The target was a putative restriction endonuclease domain-containing protein from Gloeobacter, possibly just one domain of it. Its binding site spanned an N-terminal loop, a helix, the loop after it and a strand.

Target sequence: MATLSTRLFTRQEYHRILAAGILGPDENIELLEGQILSMPPQGPLHAAVVRRLLQALLALGYPLGQLISEQPIALEDNSEPVPDVFLVEPDPAGLDYEDGHPTAERVLLVAEVSASTLNLDLSTKARAYARAGIPVYWVIDVEAARLFEHTQPTAGVYQSVVLHDRAATVSLPNGAGLEVGQLFRR

Starting binder, a 63-residue miniprotein: DEALEMMKKIARKIIEKASRGEIKERQAMEALYIIANSLLDNYPEMAEEYPGLAEFRERIEAA

Folding the sequences together gives this model.
Amino acid sequence: MATLSTRLFTRQEYHRILAAGILGPDENIELLEGQILSMPPQGPLHAAVVRRLLQALLALGYPLGQLISEQPIALEDNSEPVPDVFLVEPDPAGLDYEDGHPTAERVLLVAEVSASTLNLDLSTKARAYARAGIPVYWVIDVEAARLFEHTQPTAGVYQSVVLHDRAATVSLPNGAGLEVGQLFRR
Amino acid sequence: DEALEMMKKIARKIIEKASRGEIKERQAMEALYIIANSLLDNYPEMAEEYPGLAEFRERIEAA
Repeated sequence: MATLSTRLFTRQEYHRILAAGILGPDENIELLEGQILSMPPQGPLHAAVVRRLLQALLALGYPLGQLISEQPIALEDNSEPVPDVFLVEPDPAGLDYEDGHPTAERVLLVAEVSASTLNLDLSTKARAYARAGIPVYWVIDVEAARLFEHTQPTAGVYQSVVLHDRAATVSLPNGAGLEVGQLFRR
Repeated sequence: DEALEMMKKIARKIIEKASRGEIKERQAMEALYIIANSLLDNYPEMAEEYPGLAEFRERIEAA
């Protein structure tokens, strides 16, 4: 039997609360499995790793039109996270999604860079991304300099979770290899 | 409970902003109604702890 989500808020209810203007554009909130969560401010280490990840993906053949950062993504009717980085298919129209934001089915990979949110990223967010069918989900643990690679989403669970240290190379959807260690200077 | 505390924080912020005229009263009441419904549905003990919460929901539904 499928487990029912805690019914706190739908995405529609969440947007109606936001429309009241209670939170400014500079406040970090996300909707995860019906819960409105306040995210901690991004620190310098988190930001540096996000920049290195974006630079690595560009160098490995992904144009900016396929790389999205700091933009919410709608997952089912009860989750709307804001991934640090996500990678999408090329826009079929060749317009870099000018006519509409990419849907979850267009997403090839989501990466969360974790400093203080590791438990959330490995539990609630992983379930939300798996339920949405996101084929590859990375959690990059900046404190321990390692990468959790989640693949094979089935029935709301990633069937494979592989832990990579900084010596490892992780395969990207285009077949290129990303060296985990290049994300960490220390 | 972190979800409960977050809903209380949001409700408090809505009330504060509405009292300062920073959001319209109708938008504040709609957002507070959504939150009140979620609190009463997921934390039924809130109706006894805060009797005005259930009264508020009934008043909005009657209007």

All structures and outcomes here were predicted by computer, and none was tested experimentally. Each mutant was built on and compared with the working design, the best so far.

## Mutant 1

The binder's mutations were lysine 17 to asparagine, glutamine 27 to leucine and serine 38 to alanine. Lys17 and Ser38 had hydrogen-bonded to the target backbone at Gly21 and Leu8, while Gln27 grazed target Ala19 and Ala20. In silico, the combination lowered affinity. No reliable pose emerged to explain why.

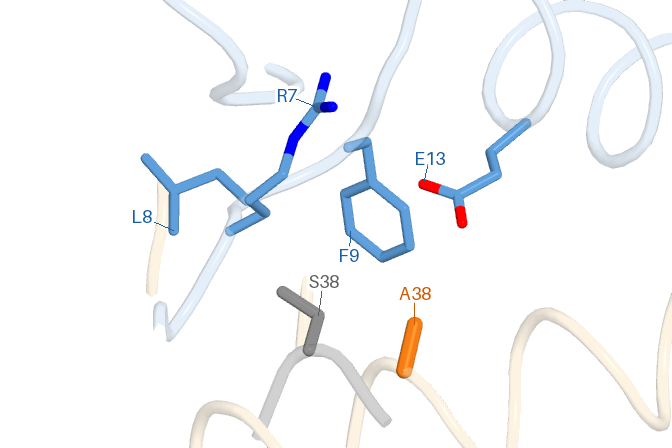
Serine 38 to alanine near target Leu8 and Phe9, with the old side chain gray, the new one orange and target residues blue. The close-ups each come from a single predicted structure, whose polar contacts are dashed; only those that persist from model to model count as bonds in the text.

## Mutant 2

Methionine 6 to arginine altered a first-helix residue resting on target Ile36 and Ser38. The predicted consequence was greatly weakened binding. The pose became uncertain, perhaps because a charge suited this partly hydrophobic strand poorly.

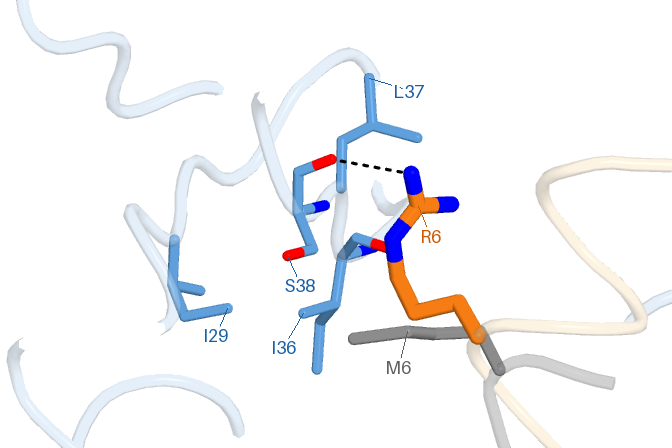
Methionine 6 to arginine near target Ile36 and Ser38.

## Mutant 3

This mutant combined lysine 13 to arginine, glutamate 30 to alanine and tyrosine 43 to lysine. Lys13 and Glu30 had formed salt bridges with target Glu27 and Arg16, respectively; Tyr43 had no lasting contact. The modelled binder became far less sticky. It lacked a dependable pose, though losing the charge opposite Arg16 was one plausible cause.

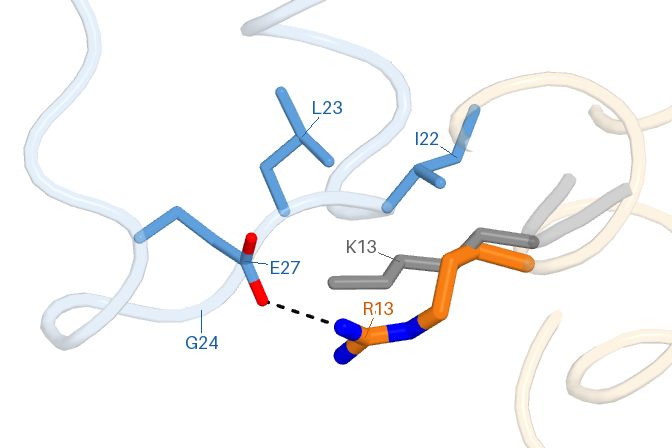
Lysine 13 to arginine near target Ile22 and Glu27.

## Mutant 4

Next came lysine 13 to asparagine, isoleucine 14 to valine and asparagine 42 to arginine. The old residues had met the target at Glu27, Ile22 and Arg7–Leu8, respectively. Computed affinity fell sharply. With the binder's placement unresolved, no single mutation could be blamed.

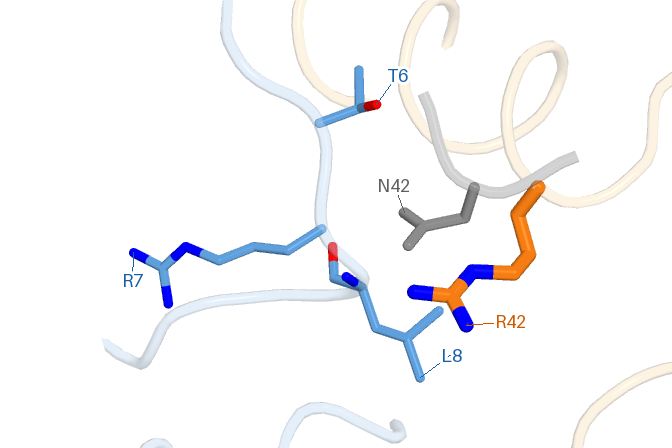
Asparagine 42 to arginine near target Arg7 and Leu8.

## Mutant 5

Lysine 17 to aspartate, glutamate 30 to asparagine and serine 38 to histidine replaced the partners of target Gly21, Arg16 and Leu8. The predicted result was much weaker binding. No trustworthy pose remained, and the starting binder stayed the working design.

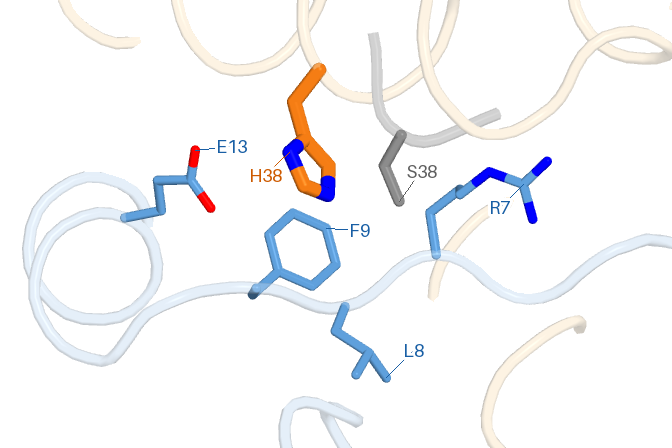
Serine 38 to histidine near target Leu8 and Glu13.

## Mutant 6

Serine 38 to lysine changed a second-helix residue that had hydrogen-bonded to the backbone of target Leu8 and leaned on Phe9. In the model, it made the binder far stickier and became the working design. Lys38 kept the hydrogen bond, lay against Leu8 and formed a salt bridge with target Glu13. Its reach and positive charge probably explained the gain, although the pose also shifted, breaking the bridge from binder Lys13 to target Glu27.

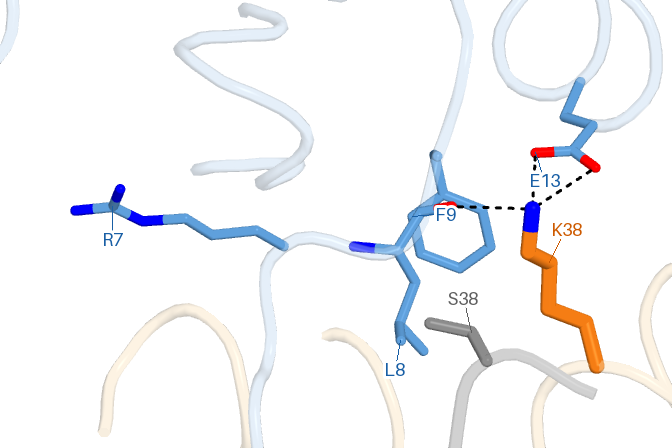
Serine 38 to lysine near target Leu8, Phe9 and Glu13.

## Mutant 7

Asparagine 42 to glutamine lengthened a side chain that now rested on target Leu8. In silico, affinity dropped. Gln42 hydrogen-bonded to the backbone of target Thr6 instead, and binder Met7 and Lys38 also lost their packing on Leu8. The new bond apparently did not repay that loss.

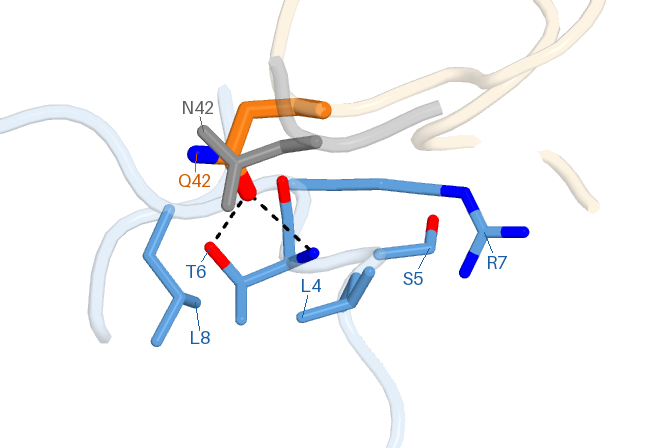
Asparagine 42 to glutamine near target Thr6 and Leu8.

## Mutant 8

Lysine 38 to glutamine replaced the residue joining target Leu8 and Glu13. The computed consequence was greatly weakened binding. Gln38 retained the hydrogen bond and packing at Leu8 but could not form the salt bridge, suggesting that charge was central to lysine's advantage.

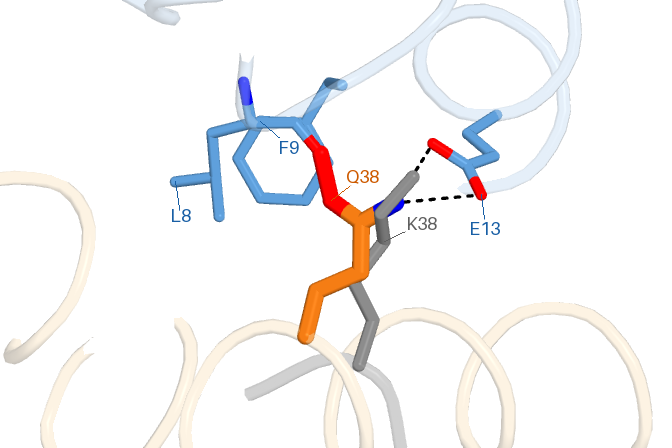
Lysine 38 to glutamine near target Leu8 and Glu13.

## Mutant 9

This mutant carried alanine 3 to glutamine, lysine 24 to aspartate and glutamine 27 to lysine. Only Ala3 had touched the target steadily, at Thr6 and Gln35. The binder was predicted to be stickier, and all three mutations entered the working design. Gln3 packed against target Leu8 and Gln35 and hydrogen-bonded to the backbone of Ile36. Asp24 made no steady contact, and Lys27 brushed target Ala19 and Ala20. The pose shifted, restoring the bridge from binder Lys13 to target Glu27. Gln3's reach to the strand may have helped, but it was not tested alone.

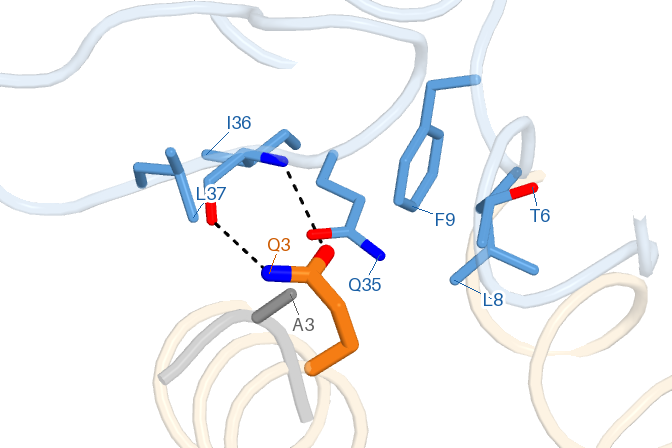
Alanine 3 to glutamine near target Leu8, Gln35 and Ile36.

## Mutant 10

The mutations were methionine 7 to leucine, lysine 17 to arginine and lysine 38 to arginine. The old residues had engaged target Phe9, Gly21 and the Leu8–Glu13 region, respectively. Modelled affinity decreased. Binder Leu7 and Arg17 preserved their predecessors' contacts. Arg38 kept the salt bridge but lost the hydrogen bond to Leu8 and approached target Arg7, where repulsion may have contributed.

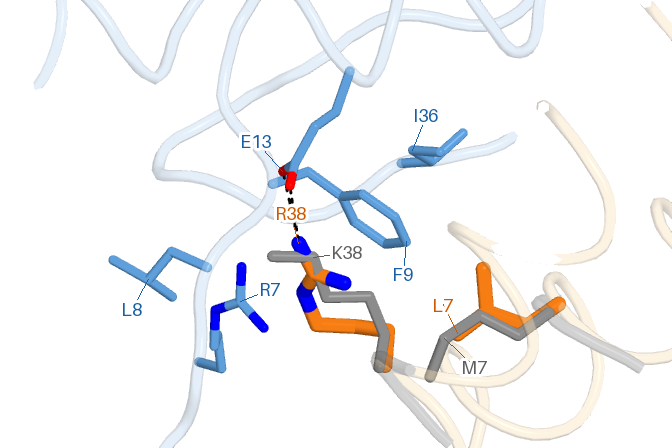
Lysine 38 to arginine and methionine 7 to leucine near target Arg7, Phe9 and Glu13.

## Mutant 11

Methionine 6 to phenylalanine accompanied isoleucine 34 to alanine and tyrosine 43 to arginine. Met6 had covered target Ile36 and Ser38, Ile34 had nestled among Phe9, Glu13, Arg16 and Ile17, and Tyr43 had skimmed Leu8. Predicted binding weakened drastically. There was no credible pose, but shrinking the central Ile34 could have left a cavity.

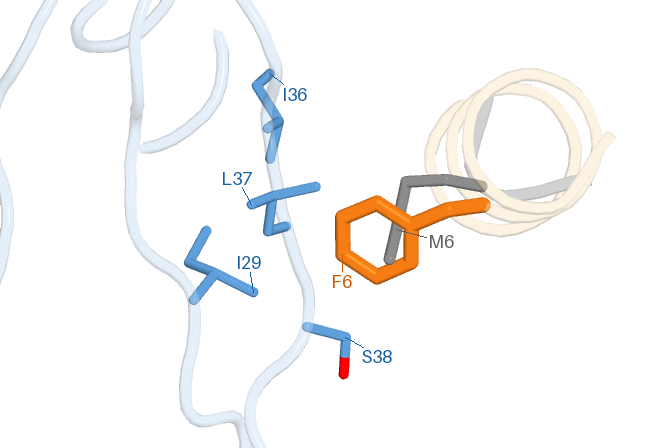
Methionine 6 to phenylalanine near target Ile36 and Ser38.

## Mutant 12

Isoleucine 35 to valine trimmed a second-helix residue lying against target Ile17. It left the modelled binder about as sticky as before and was not adopted. Val35 still reached Ile17, so the extra carbon seemed dispensable.

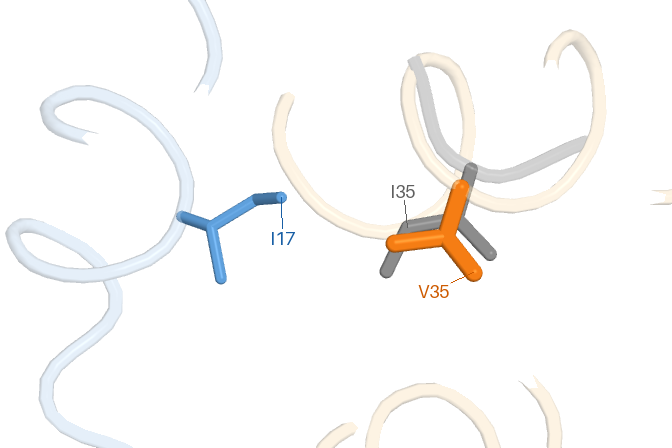
Isoleucine 35 to valine beside target Ile17.

## Mutant 13

Isoleucine 35 to valine returned with isoleucine 10 to leucine and isoleucine 60 to valine. Ile35 had touched target Ile17, Ile10 had packed against Ile22 and Ile36, and Ile60 had no steady contact. In silico, affinity rose, making this the working design. Leu10 touched the target only lightly, Val35 held its contact and Val60 made none. Binder Lys13 and Lys27 gained packing on target Ile22 and Ala20. Since Val35 alone had been neutral, the other mutations or the combination may have subtly reseated the helices.

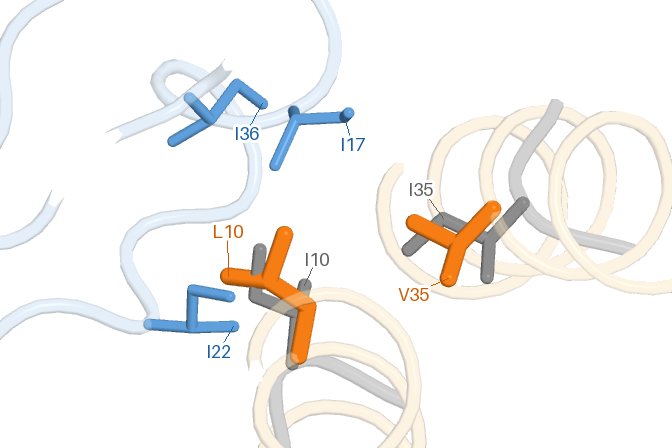
Isoleucine 10 to leucine and isoleucine 35 to valine near target Ile17, Ile22 and Ile36.

## Mutant 14

This mutant combined lysine 13 to leucine, alanine 18 to glycine and glutamate 48 to lysine. Only Lys13 had steady target contacts, with Ile22 and Glu27. The predicted consequence was essentially preserved binding, and the working design stood. Leu13 kept the packing on Ile22 without the salt bridge, suggesting that the bridge was not essential.

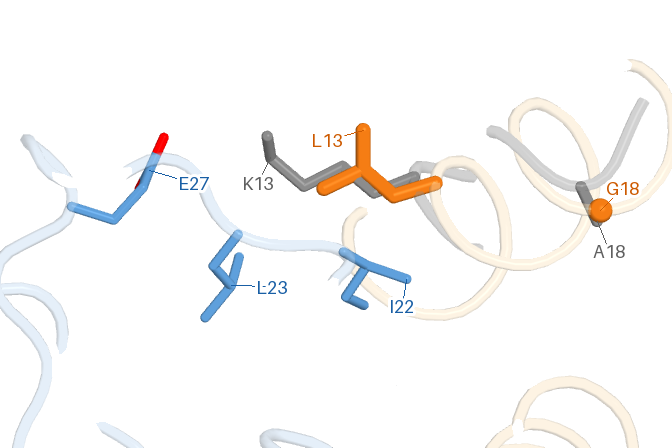
Lysine 13 to leucine and alanine 18 to glycine near target Ile22 and Glu27.

## Mutant 15

Lysine 13 to arginine came with isoleucine 14 to alanine and isoleucine 23 to leucine. All three old residues had been near target Ile22, and Lys13 had also paired with Glu27. The modelled binder became less sticky. Arg13 kept the bridge and added a hydrogen bond to Ile22's backbone, Ala14 still touched Ile22, and binder Leu23 had no steady contact. Binder Met6 and Ile34 lost target Leu37 and Ile17, although Leu10 gained packing. These mixed changes did not clearly explain the decline.

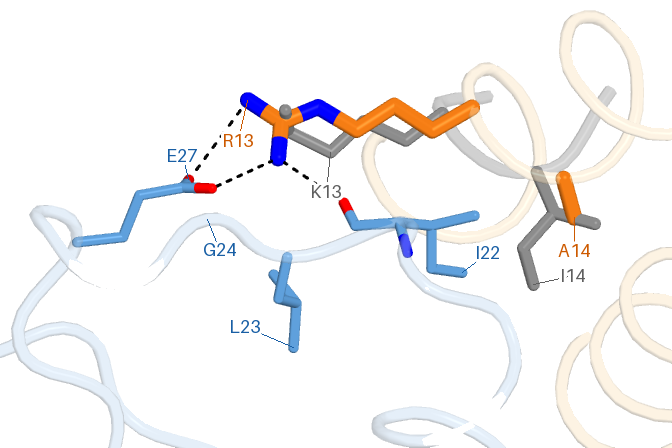
Lysine 13 to arginine and isoleucine 14 to alanine near target Ile22 and Glu27.

## Mutant 16

The mutations were methionine 7 to glutamine, lysine 9 to phenylalanine and lysine 13 to glutamate. Met7 had rested on target Phe9, while Lys9 grazed Glu27 and Lys13 paired with it. Computed affinity fell steeply. No reliable pose emerged; a polar group against target Phe9 and an acid facing Glu27 were both possible causes.

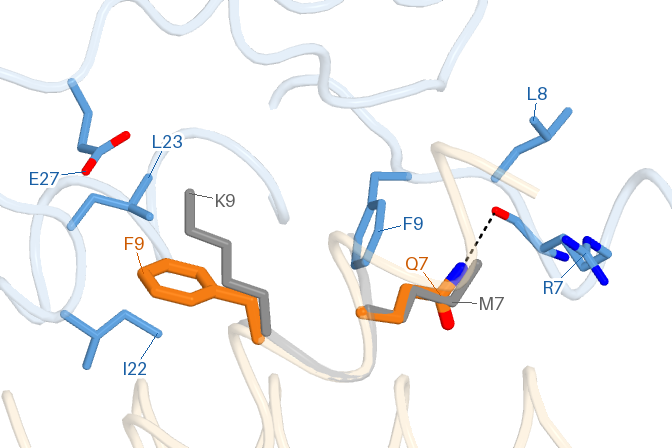
Methionine 7 to glutamine and lysine 9 to phenylalanine near target Phe9 and Glu27.

## Mutant 17

Leucine 10 to tryptophan joined lysine 13 to tyrosine and aspartate 41 to lysine. Leu10 had brushed target Ile17, Ile22 and Ile36, Lys13 had engaged Ile22 and Glu27, and Asp41 had skimmed Leu4. The predicted result was much weaker binding. Trp10 packed broadly against the target, but Tyr13 only grazed Ile22 and Lys41 had no steady contact. Binder Met6 and Lys17 lost packing on target Leu37 and Ile22, perhaps because the bulky rings displaced the first helix.

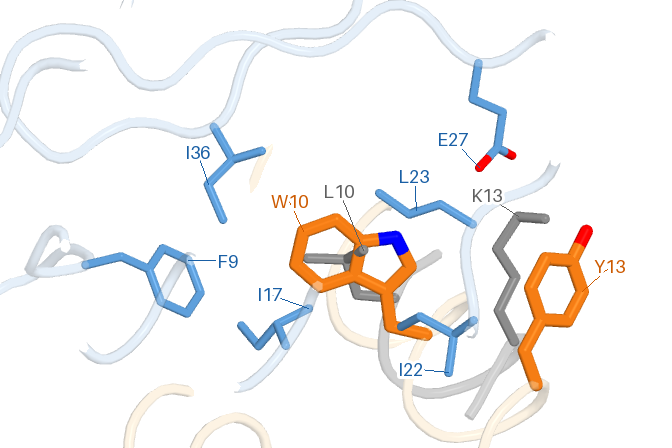
Leucine 10 to tryptophan and lysine 13 to tyrosine near target Ile22, Glu27 and Ile36.

## What the predictions favored

The best design was mutant 13, which carried forward the mutations of mutants 6 and 9. It had a confidently modelled interface and far stronger predicted binding than the start.

Final binder: DEQLEMMKKLARKIIEKASRGEIDERKAMEALYIVANKLLDNYPEMAEEYPGLAEFRERVEAA

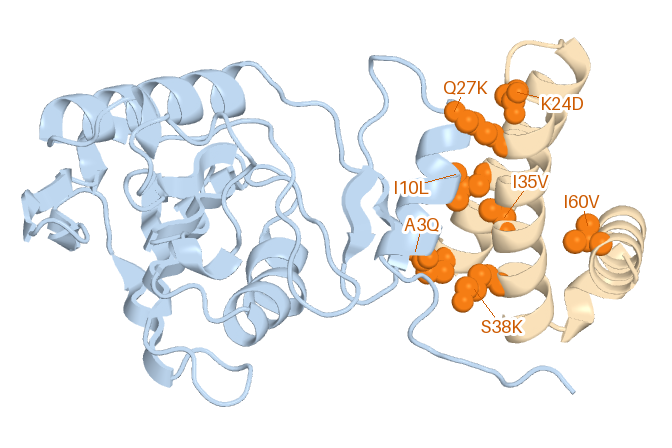
The final complex, with the target pale blue, the binder pale orange and mutated side chains as orange spheres.

The clearest preference was for lysine at binder position 38, pairing with target Glu13 while hydrogen-bonding to Leu8's backbone. Around it, the predictions favored hydrophobic side chains: Met6 on target Ile36, Met7 on Phe9, Ile14 on Ile22, Ile34 between Phe9 and Ile17, and valine or isoleucine at 35 against Ile17. At the edges, the best design placed Gln3 on the target strand, Glu30 opposite Arg16 and Lys27 on Ala20, with Lys13 and Lys17 along Ile22. Most of these were never varied alone, and position 13 also tolerated leucine.

Individually, the predictions disfavored arginine at binder position 6 and glutamine at 38 or 42. Mutants that shrank Ile34, removed Glu30's charge, or put bulky aromatics at 10 and 13 also fared poorly, though always alongside other mutations.